# Fitting a minibinder to a DUF2493 protein

A tryptophan sits on one of the target's helices, offering both a broad ring to lean against and a hydrogen-bond donor. Nearby, another helix presents a leucine and an alanine among charged side chains. This site belongs to a DUF2493 domain-containing protein from Gemmatimonadota, and a 92-residue minibinder faces it with its first and third helices.

Target sequence: MKTVFIGGSRKVFRLNEQIRLKLAEITERGFHVLVGDANGADRAVQAQLRDWGYTKVTVFFVGGAPRNNEGAWPTERIAPPSSARGADYYGAKDVVMARNAEAGLMIWDGKSKGTLANVRNLVREHKPVAVYVSQQKRFKNILDEAELQALSSGKQFGTAQSQAGTQAELFVGATVRTAARKRRRRAV

Starting binder: MDDDDFDEDSELLLDKFLKFAKFADELLEYLFSTLDPEELLKIMKKAKKRFKKILSKLPKDSFSYKVIKDLGTSFLEDFEEELEEKIKEAKQ

Predicted structure:
Amino acid sequence: MKTVFIGGSRKVFRLNEQIRLKLAEITERGFHVLVGDANGADRAVQAQLRDWGYTKVTVFFVGGAPRNNEGAWPTERIAPPSSARGADYYGAKDVVMARNAEAGLMIWDGKSKGTLANVRNLVREHKPVAVYVSQQKRFKNILDEAELQALSSGKQFGTAQSQAGTQAELFVGATVRTAARKRRRRAV
Amino acid sequence: MDDDDFDEDSELLLDKFLKFAKFADELLEYLFSTLDPEELLKIMKKAKKRFKKILSKLPKDSFSYKVIKDLGTSFLEDFEEELEEKIKEAKQ
């Protein structure tokens, strides 16, 4: 089964048509969605998937209960290290989602360091990640550390401008992975 | 052959819709830069009629119906709002 980590900035609380189209493509391909419980992008994604009746979702959370579970989906509770505080405490679930997923979709306000850390974790595991940068109103497929560095530095946008004319495939390996959405086998 | 054919798979219709939707923003930008409000209004009315016909081919409780209805309704609302602004500016 293909698994995707979907996340984004807490200051992104509406999904535009481009993001919703990408979500529709992910769901049409039958991906299992890993999503956090936060306000902002997490909740907006959850609400969209709920409205469409999509069921292949797991909500990850820390603490006693999920902050948001808009679709009443199965949940997975993550126990952060006892020393984790603040962003590290809540970020423990994001590390697990990045490790468990085969790809990522990140909705980034251009500022959130937590969202950028999610992209970095996926790239370090050689997993494709599509990043929607709200200020540029475009998706960027991030494949390696060089592209991640260009994304994070922001002020050296020659690379971003060269990528701006492409609404790329769902993920870099999407065309190769289209057959894999059959999930090869369910039975033994 | 008619797009209304009930034999068409709901997943195939969703796939075709999503492929079209990828170009919809660019197409709309082109149309607004090229056509006057009367021409745009005619196109919008035809698009609404076509959209309703596509939805009528799908079970209302299906995933495909919900996705197409949601995305298509949002697109048509944006089209209508932008056209109303263009008409308002033309009257000033």

All structures and binding outcomes here are computed rather than measured, so they may be mistaken. Each step makes changes to the running best, which is initially the starting binder. Changes always refer to binder residues.

## Around the target's Glu28 and Trp52

Step 1 makes D15E and L27N in helix 1. Binder Asp15 lies near the similarly charged target Glu28, while binder Leu27 has no lasting contact. Does this variant show enhanced affinity over the running best?

Prediction: Yes, enhanced, and both changes carry forward. The new Glu15 rests against target Glu28, although the charges still match. Its extra carbon may improve packing, but L27N could also be responsible.

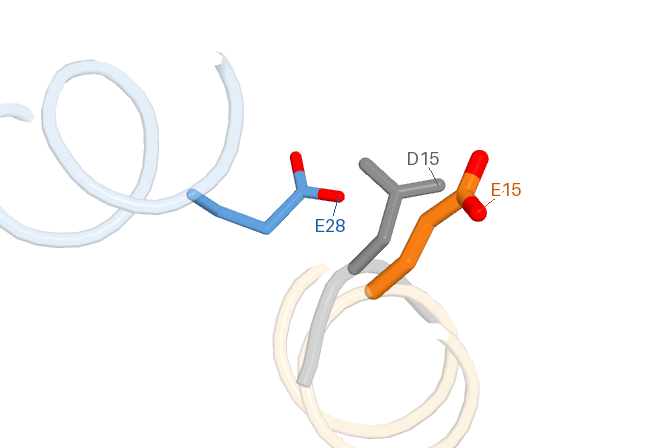
D15E beside target Glu28, with the old side chain gray, the new one orange and the target blue. Only one of the repeated predictions is pictured each time, with dashes for its possible hydrogen bonds; the description keeps to bonds found in a majority of the models.

For step 2, consider D70E and E81Q in helix 3. Binder Asp70 forms a salt bridge with target Arg20 and hydrogen bonds with target Gln48 and Trp52; binder Glu81 has no regular partner. Does the pair raise, lower, or preserve binding?

Prediction: Lowers it sharply, so neither stays. Glu70 keeps the same partners, but the binder moves and its Leu71 loses target Trp52. The longer acid may maintain the polar network at the expense of neighboring packing.

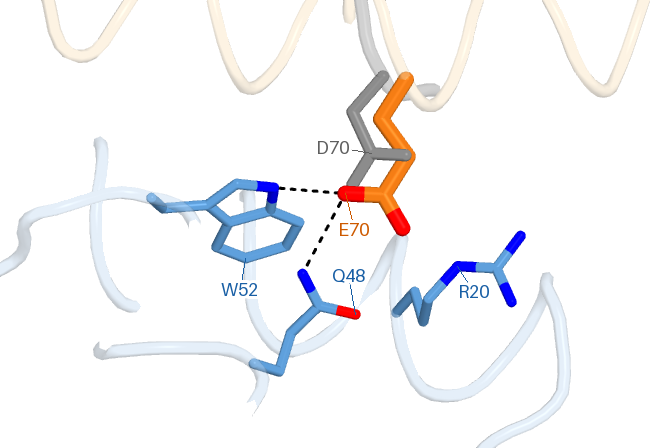
D70E with target Arg20, Gln48 and Trp52.

Step 3 brings V67W and F75Q, also in helix 3. Binder Val67 leans on target Trp52, and binder Phe75 grazes target Glu17. Is this a help, a hindrance, or neither for binding?

Prediction: A major hindrance, and the pair is dropped. No reliable bound arrangement emerges. Tryptophan may be too bulky for the valine's place, though losing the phenylalanine could also unsettle the binder's fold.

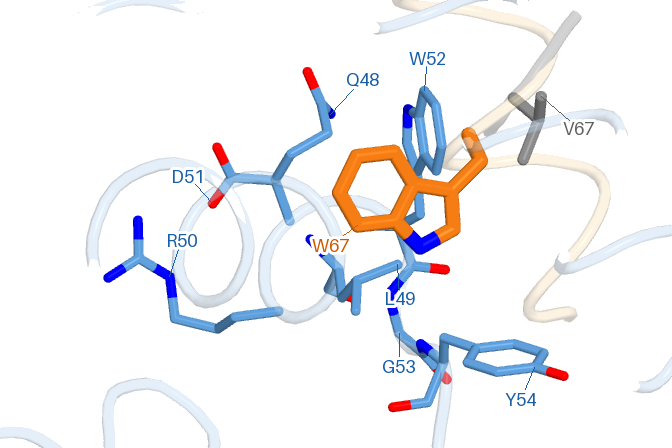
V67W overlaid on the earlier pose, near target Gln48, Trp52 and Tyr54.

## Around the target's Leu21 and Glu25

Step 4 combines A21L in helix 1 with A47G in helix 2. Binder Ala21 just brushes target Leu21, and binder Ala47 makes no consistent contact. Is this variant a stronger binder than the running best?

Prediction: Yes, stronger, and it becomes the running best. The binder repositions, yet its new leucine still only brushes target Leu21. The contacts don't explain the gain or reveal which change supplies it.

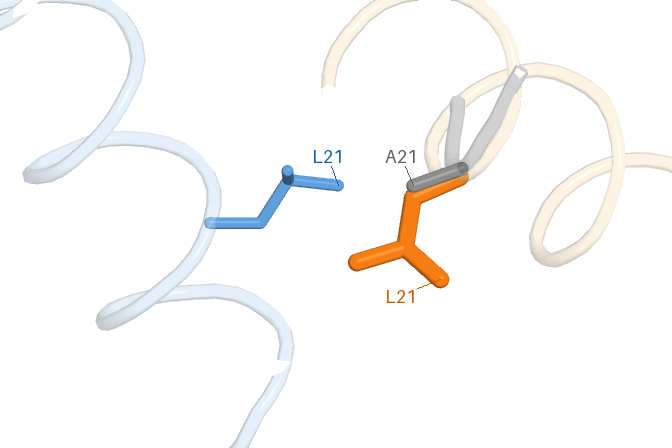
Binder change A21L beside target Leu21.

Step 5 introduces Y30I and L71Q. Binder Tyr30, in helix 1, skims target Val176, while binder Leu71 nestles against target Arg20, Leu21 and Trp52. Does the pair raise binding?

Prediction: It doesn't; it lowers it greatly and is set aside. The binder cannot be placed with confidence. A polar amide probably suits the leucine's greasy surroundings poorly, although Y30I may contribute.

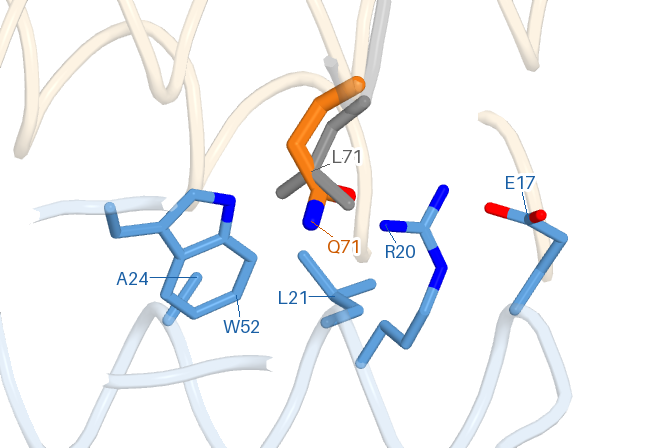
L71Q overlaid on the earlier pose, among target Arg20, Leu21 and Trp52.

Step 6 makes E15R and K22R in helix 1. Binder Glu15 lies against target Glu28, and binder Lys22 against target Leu21. Does this variant show enhanced affinity over the running best?

Prediction: Yes, enhanced, and both arginines stay. Arg15 forms a salt bridge with target Glu28. Arg22 forms one with target Glu25 and still touches target Leu21, despite the target's positive Lys22 nearby. In the adjusted pose, binder Leu21 also settles against target Leu21. Better charge pairing and packing plausibly help, though the two bridges need not matter equally.

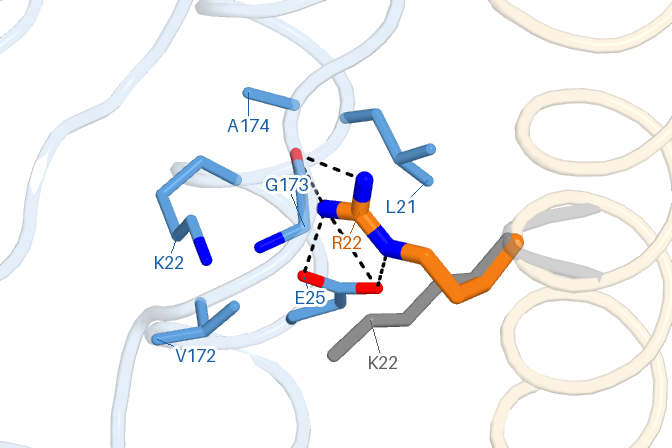
K22R with target Leu21, Lys22 and Glu25.

For step 7, consider L18I and R22H. Binder Leu18, in helix 1, covers target Ala24, Glu25 and Glu28, while binder Arg22 bridges to that same Glu25. Do they raise, lower, or preserve binding?

Prediction: They lower it, and the running best stands. Ile18 keeps the leucine's partners and adds target Leu21, while His22 trades the salt bridge for a hydrogen bond. The shorter, mostly neutral histidine may be the cost, but isoleucine is also less comfortable in helices than leucine.

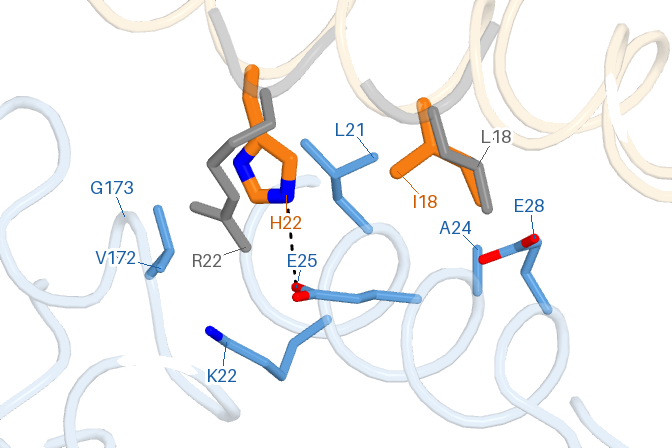
R22H and L18I facing target Leu21, Ala24, Glu25 and Glu28.

Step 8 pairs E26I in helix 1 with D78R in helix 3. Binder Glu26 grazes target Gly173 and Thr175, and binder Asp78 grazes target Glu17. What is the verdict: help, hindrance, or neither?

Prediction: Neither, really, so the pair is not kept. Arg78 gains a salt bridge with target Glu17, while Ile26 has no stable partner. An ion pair at the rim may be worth little against competing water, or the changes may cancel.

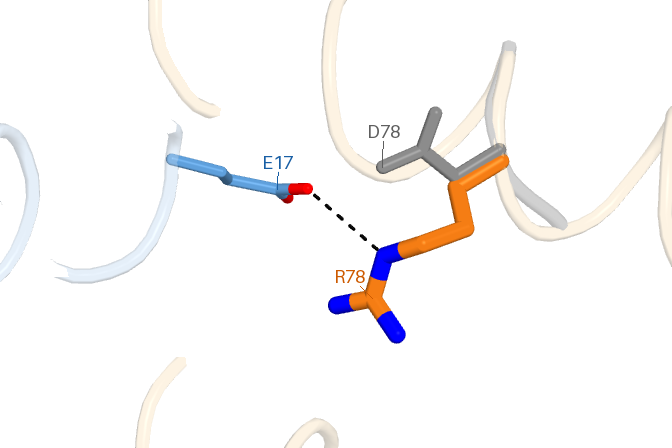
D78R beside target Glu17.

Step 9 tries R15P and R22A, replacing the binder arginines that bridge to target Glu28 and Glu25. Is this variant a stronger binder than the running best?

Prediction: No, weaker, so the arginines remain. Both bridges vanish, Ala22 hardly reaches the target, and the Leu21 side chains of the two proteins lose their packing. Pro15 still touches target Glu28. The lost contacts could explain the drop, as could proline straining helix 1.

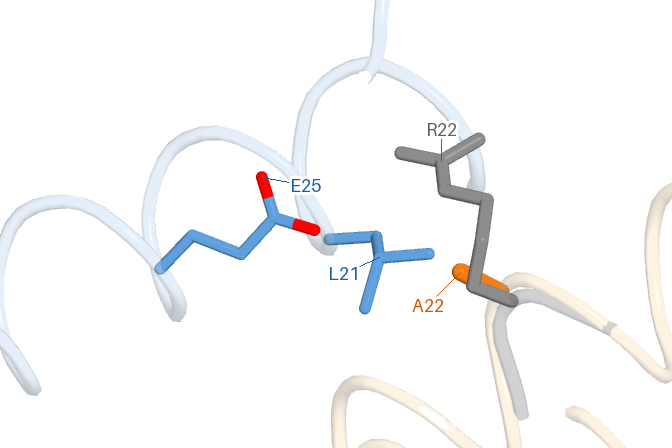
R22A with target Leu21 and Glu25.

Step 10 makes L21I and E82I. Binder Leu21 rests on target Leu21, while binder Glu82, in helix 3, has no persistent contact. Does the pair raise binding?

Prediction: It doesn't; binding is flat, and nothing carries forward. Ile21 keeps the same partner, and binder Ser74 picks up a hydrogen bond to target Glu17. Either hydrophobic isomer seems adequate at position 21.

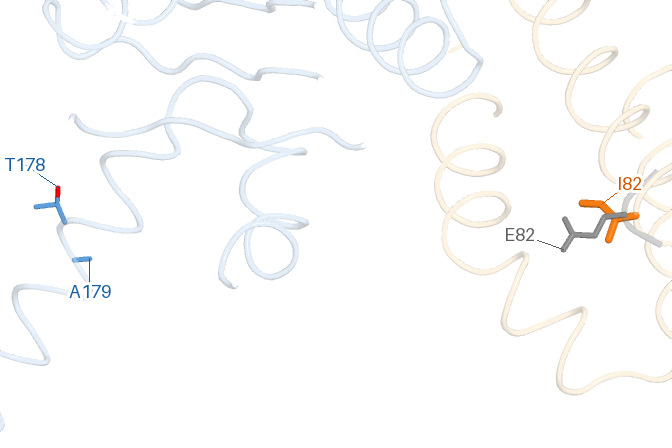
E82I with target Thr178 and Ala179.

## From the target's Glu17 across to Tyr54

Step 11 brings F75Y and E77K in helix 3, where neither original residue steadily touches the target. Does this variant show enhanced affinity over the running best?

Prediction: No, comparable, and it is not adopted. Binder Tyr75 and Ser74 both meet target Glu17, the serine with a hydrogen bond, while Lys77 finds no partner. Extra contact with this glutamate appears to add little.

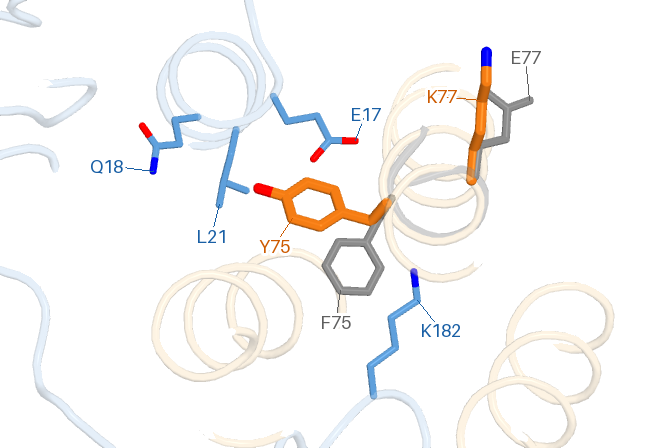
F75Y and E77K with target Glu17, Gln18, Leu21 and Lys182.

For step 12, consider L71F and S74A. Binder Leu71 sits against target Arg20, Leu21 and Trp52, and binder Ser74 hydrogen-bonds to that arginine. Does the pair raise, lower, or preserve binding?

Prediction: Lowers it substantially, and both are discarded. Phe71 additionally reaches target Glu17 and Ala24, but Ala74 cannot make the hydrogen bond, and binder Leu21 loses its packing as the pose moves. The ring may wedge the surfaces apart, and the missing hydroxyl may add to the cost.

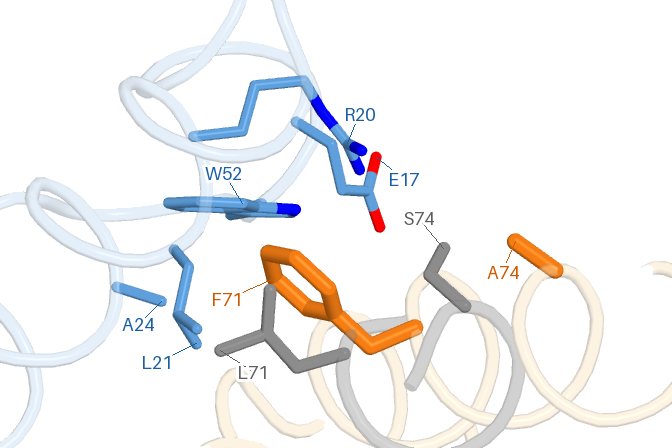
L71F and S74A among target Glu17, Arg20, Leu21, Ala24 and Trp52.

Step 13 combines F63Y and V67F in helix 3. Binder Phe63 lies against target Thr27, Trp52 and Tyr54, and binder Val67 shares the tryptophan. Are they a help, a hindrance, or neither?

Prediction: A severe hindrance, leaving the running best in place. There is no trustworthy pose to inspect. Both side chains grow, so crowding around target Trp52 is a reasonable guess.

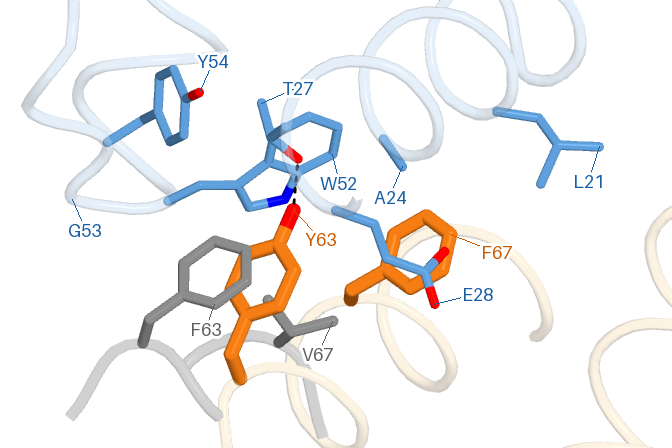
F63Y and V67F near target Thr27, Trp52 and Tyr54.

Step 14 makes R15A and E82D. Binder Arg15 bridges to target Glu28, while binder Glu82 lacks a regular partner. Is this variant a stronger binder than the running best?

Prediction: No, equivalent, and the running best is retained. Ala15 still touches target Glu28 without a salt bridge, suggesting that this bridge is dispensable. The drop in step 9 then more likely reflects the proline, the loss of Arg22, or both.

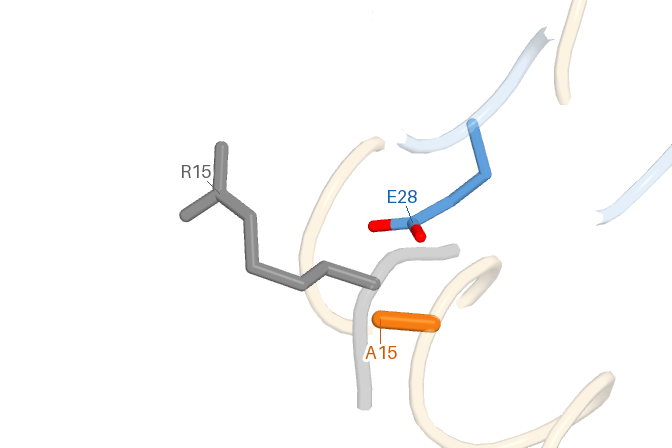
R15A beside target Glu28.

Step 15 introduces F63P and S74W. Binder Phe63 contacts target Thr27, Trp52 and Tyr54, and binder Ser74 hydrogen-bonds to target Arg20. Does the pair raise binding?

Prediction: It doesn't; it lowers it steeply and is dropped. Pro63 only skims target Trp52 and Gly53, Trp74 lies on target Glu17 without the serine's bond, and binder Leu21 loses its packing. Giving up aromatic contact and a polar link together probably loosens the interface.

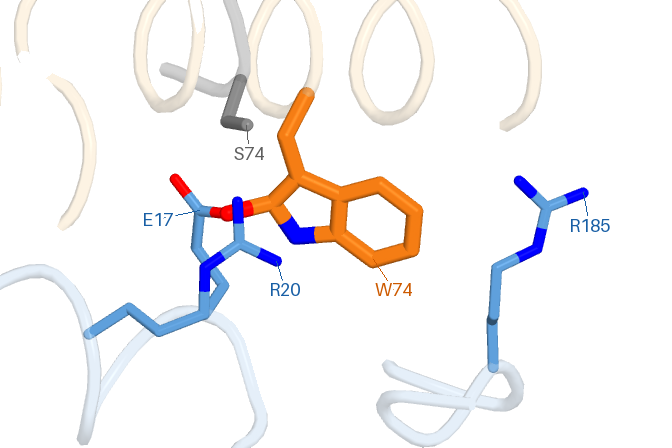
S74W with target Glu17, Arg20 and Arg185.

Step 16 tries L18Y and F63W. Binder Leu18 spans target Ala24, Glu25 and Glu28, while binder Phe63 meets target Thr27, Trp52 and Tyr54. Does this variant show enhanced affinity over the running best?

Prediction: No, greatly diminished, and neither change stays. The bound arrangement becomes uncertain. One or both larger rings may overfill the space along the target's helix.

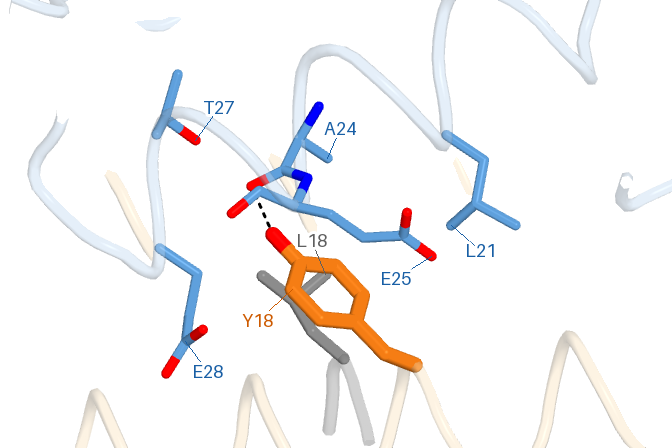
L18Y near target Ala24, Glu25 and Glu28.

For step 17, consider L71F with E77Q. Binder Leu71 touches target Arg20, Leu21 and Trp52, while binder Glu77 makes no sustained contact. Does the pair raise, lower, or preserve binding?

Prediction: Lowers it heavily, so the running best holds. Phe71 again adds target Glu17 and Ala24, but hydrogen bonds disappear from binder Asp70 to target Gln48 and from binder Ser74 to target Arg20. With Gln77 making no steady contact and step 12 faring similarly, the ring's bulk is the likely cause.

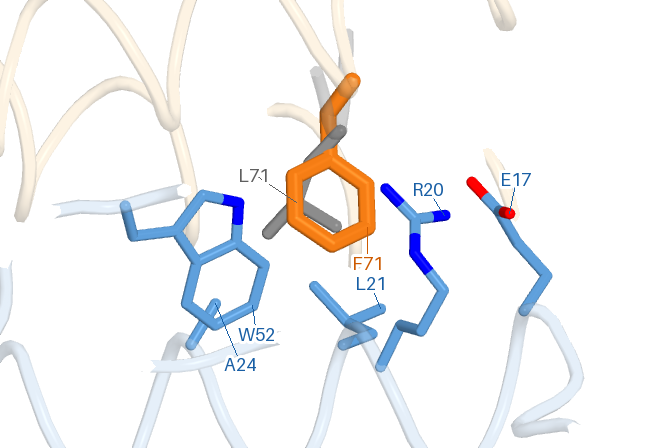
L71F among target Glu17, Arg20, Leu21, Ala24 and Trp52.

Step 18 pairs F75Y with E81D, at helix 3 positions without dependable target contacts. What is the verdict for binding: help, hindrance, or neither?

Prediction: Neither, really, and the pair is left behind. As in step 11, binder Tyr75 and Ser74 engage target Glu17, while Asp81 has no partner. This edge again seems tolerant but unrewarding.

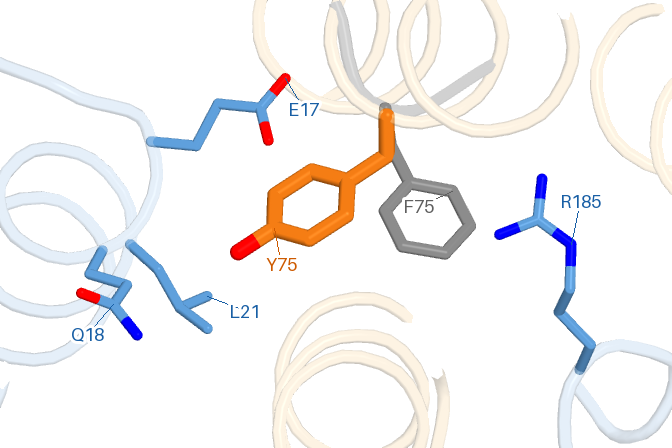
F75Y with target Glu17, Gln18, Leu21 and Arg185.

## The whole interface

The overall best is the design from step 6, carrying D15R, A21L, K22R, L27N and A47G relative to the start. It is predicted to bind far better than the starting binder, with a confidently modelled interface.

Final binder: MDDDDFDEDSELLLRKFLKFLRFADENLEYLFSTLDPEELLKIMKKGKKRFKKILSKLPKDSFSYKVIKDLGTSFLEDFEEELEEKIKEAKQ

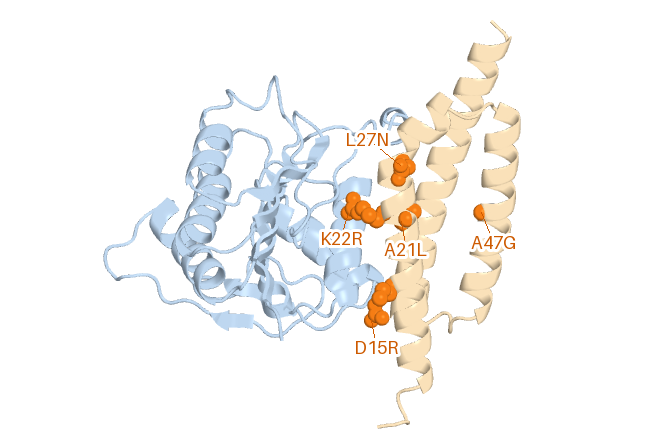
The final complex, with the target pale blue, the binder pale orange and side chains that differ from the start as orange spheres.

The predictions favor a closely fitted helix 3. Binder Phe63, Val67 and Leu71 supply hydrophobic packing around target Trp52, with Lys66 alongside. Short polar side chains complete the fit: binder Asp70 links target Arg20, Gln48 and Trp52, and binder Ser74 also holds that arginine.

On helix 1, they favor leucine at 18, leucine or isoleucine at 21 against target Leu21, and arginine at 22 reaching target Glu25. Position 15 accepts arginine or alanine. Because the changes come in pairs, these individual preferences remain inferences.

Extra contacts with target Glu17 bring no predicted gain. The designs that fare best avoid prolines at contact positions, a polar residue at 71, a longer acid at 70, and bulkier rings at 18, 63, 67, 71 or 74, even when those rings touch more of the target.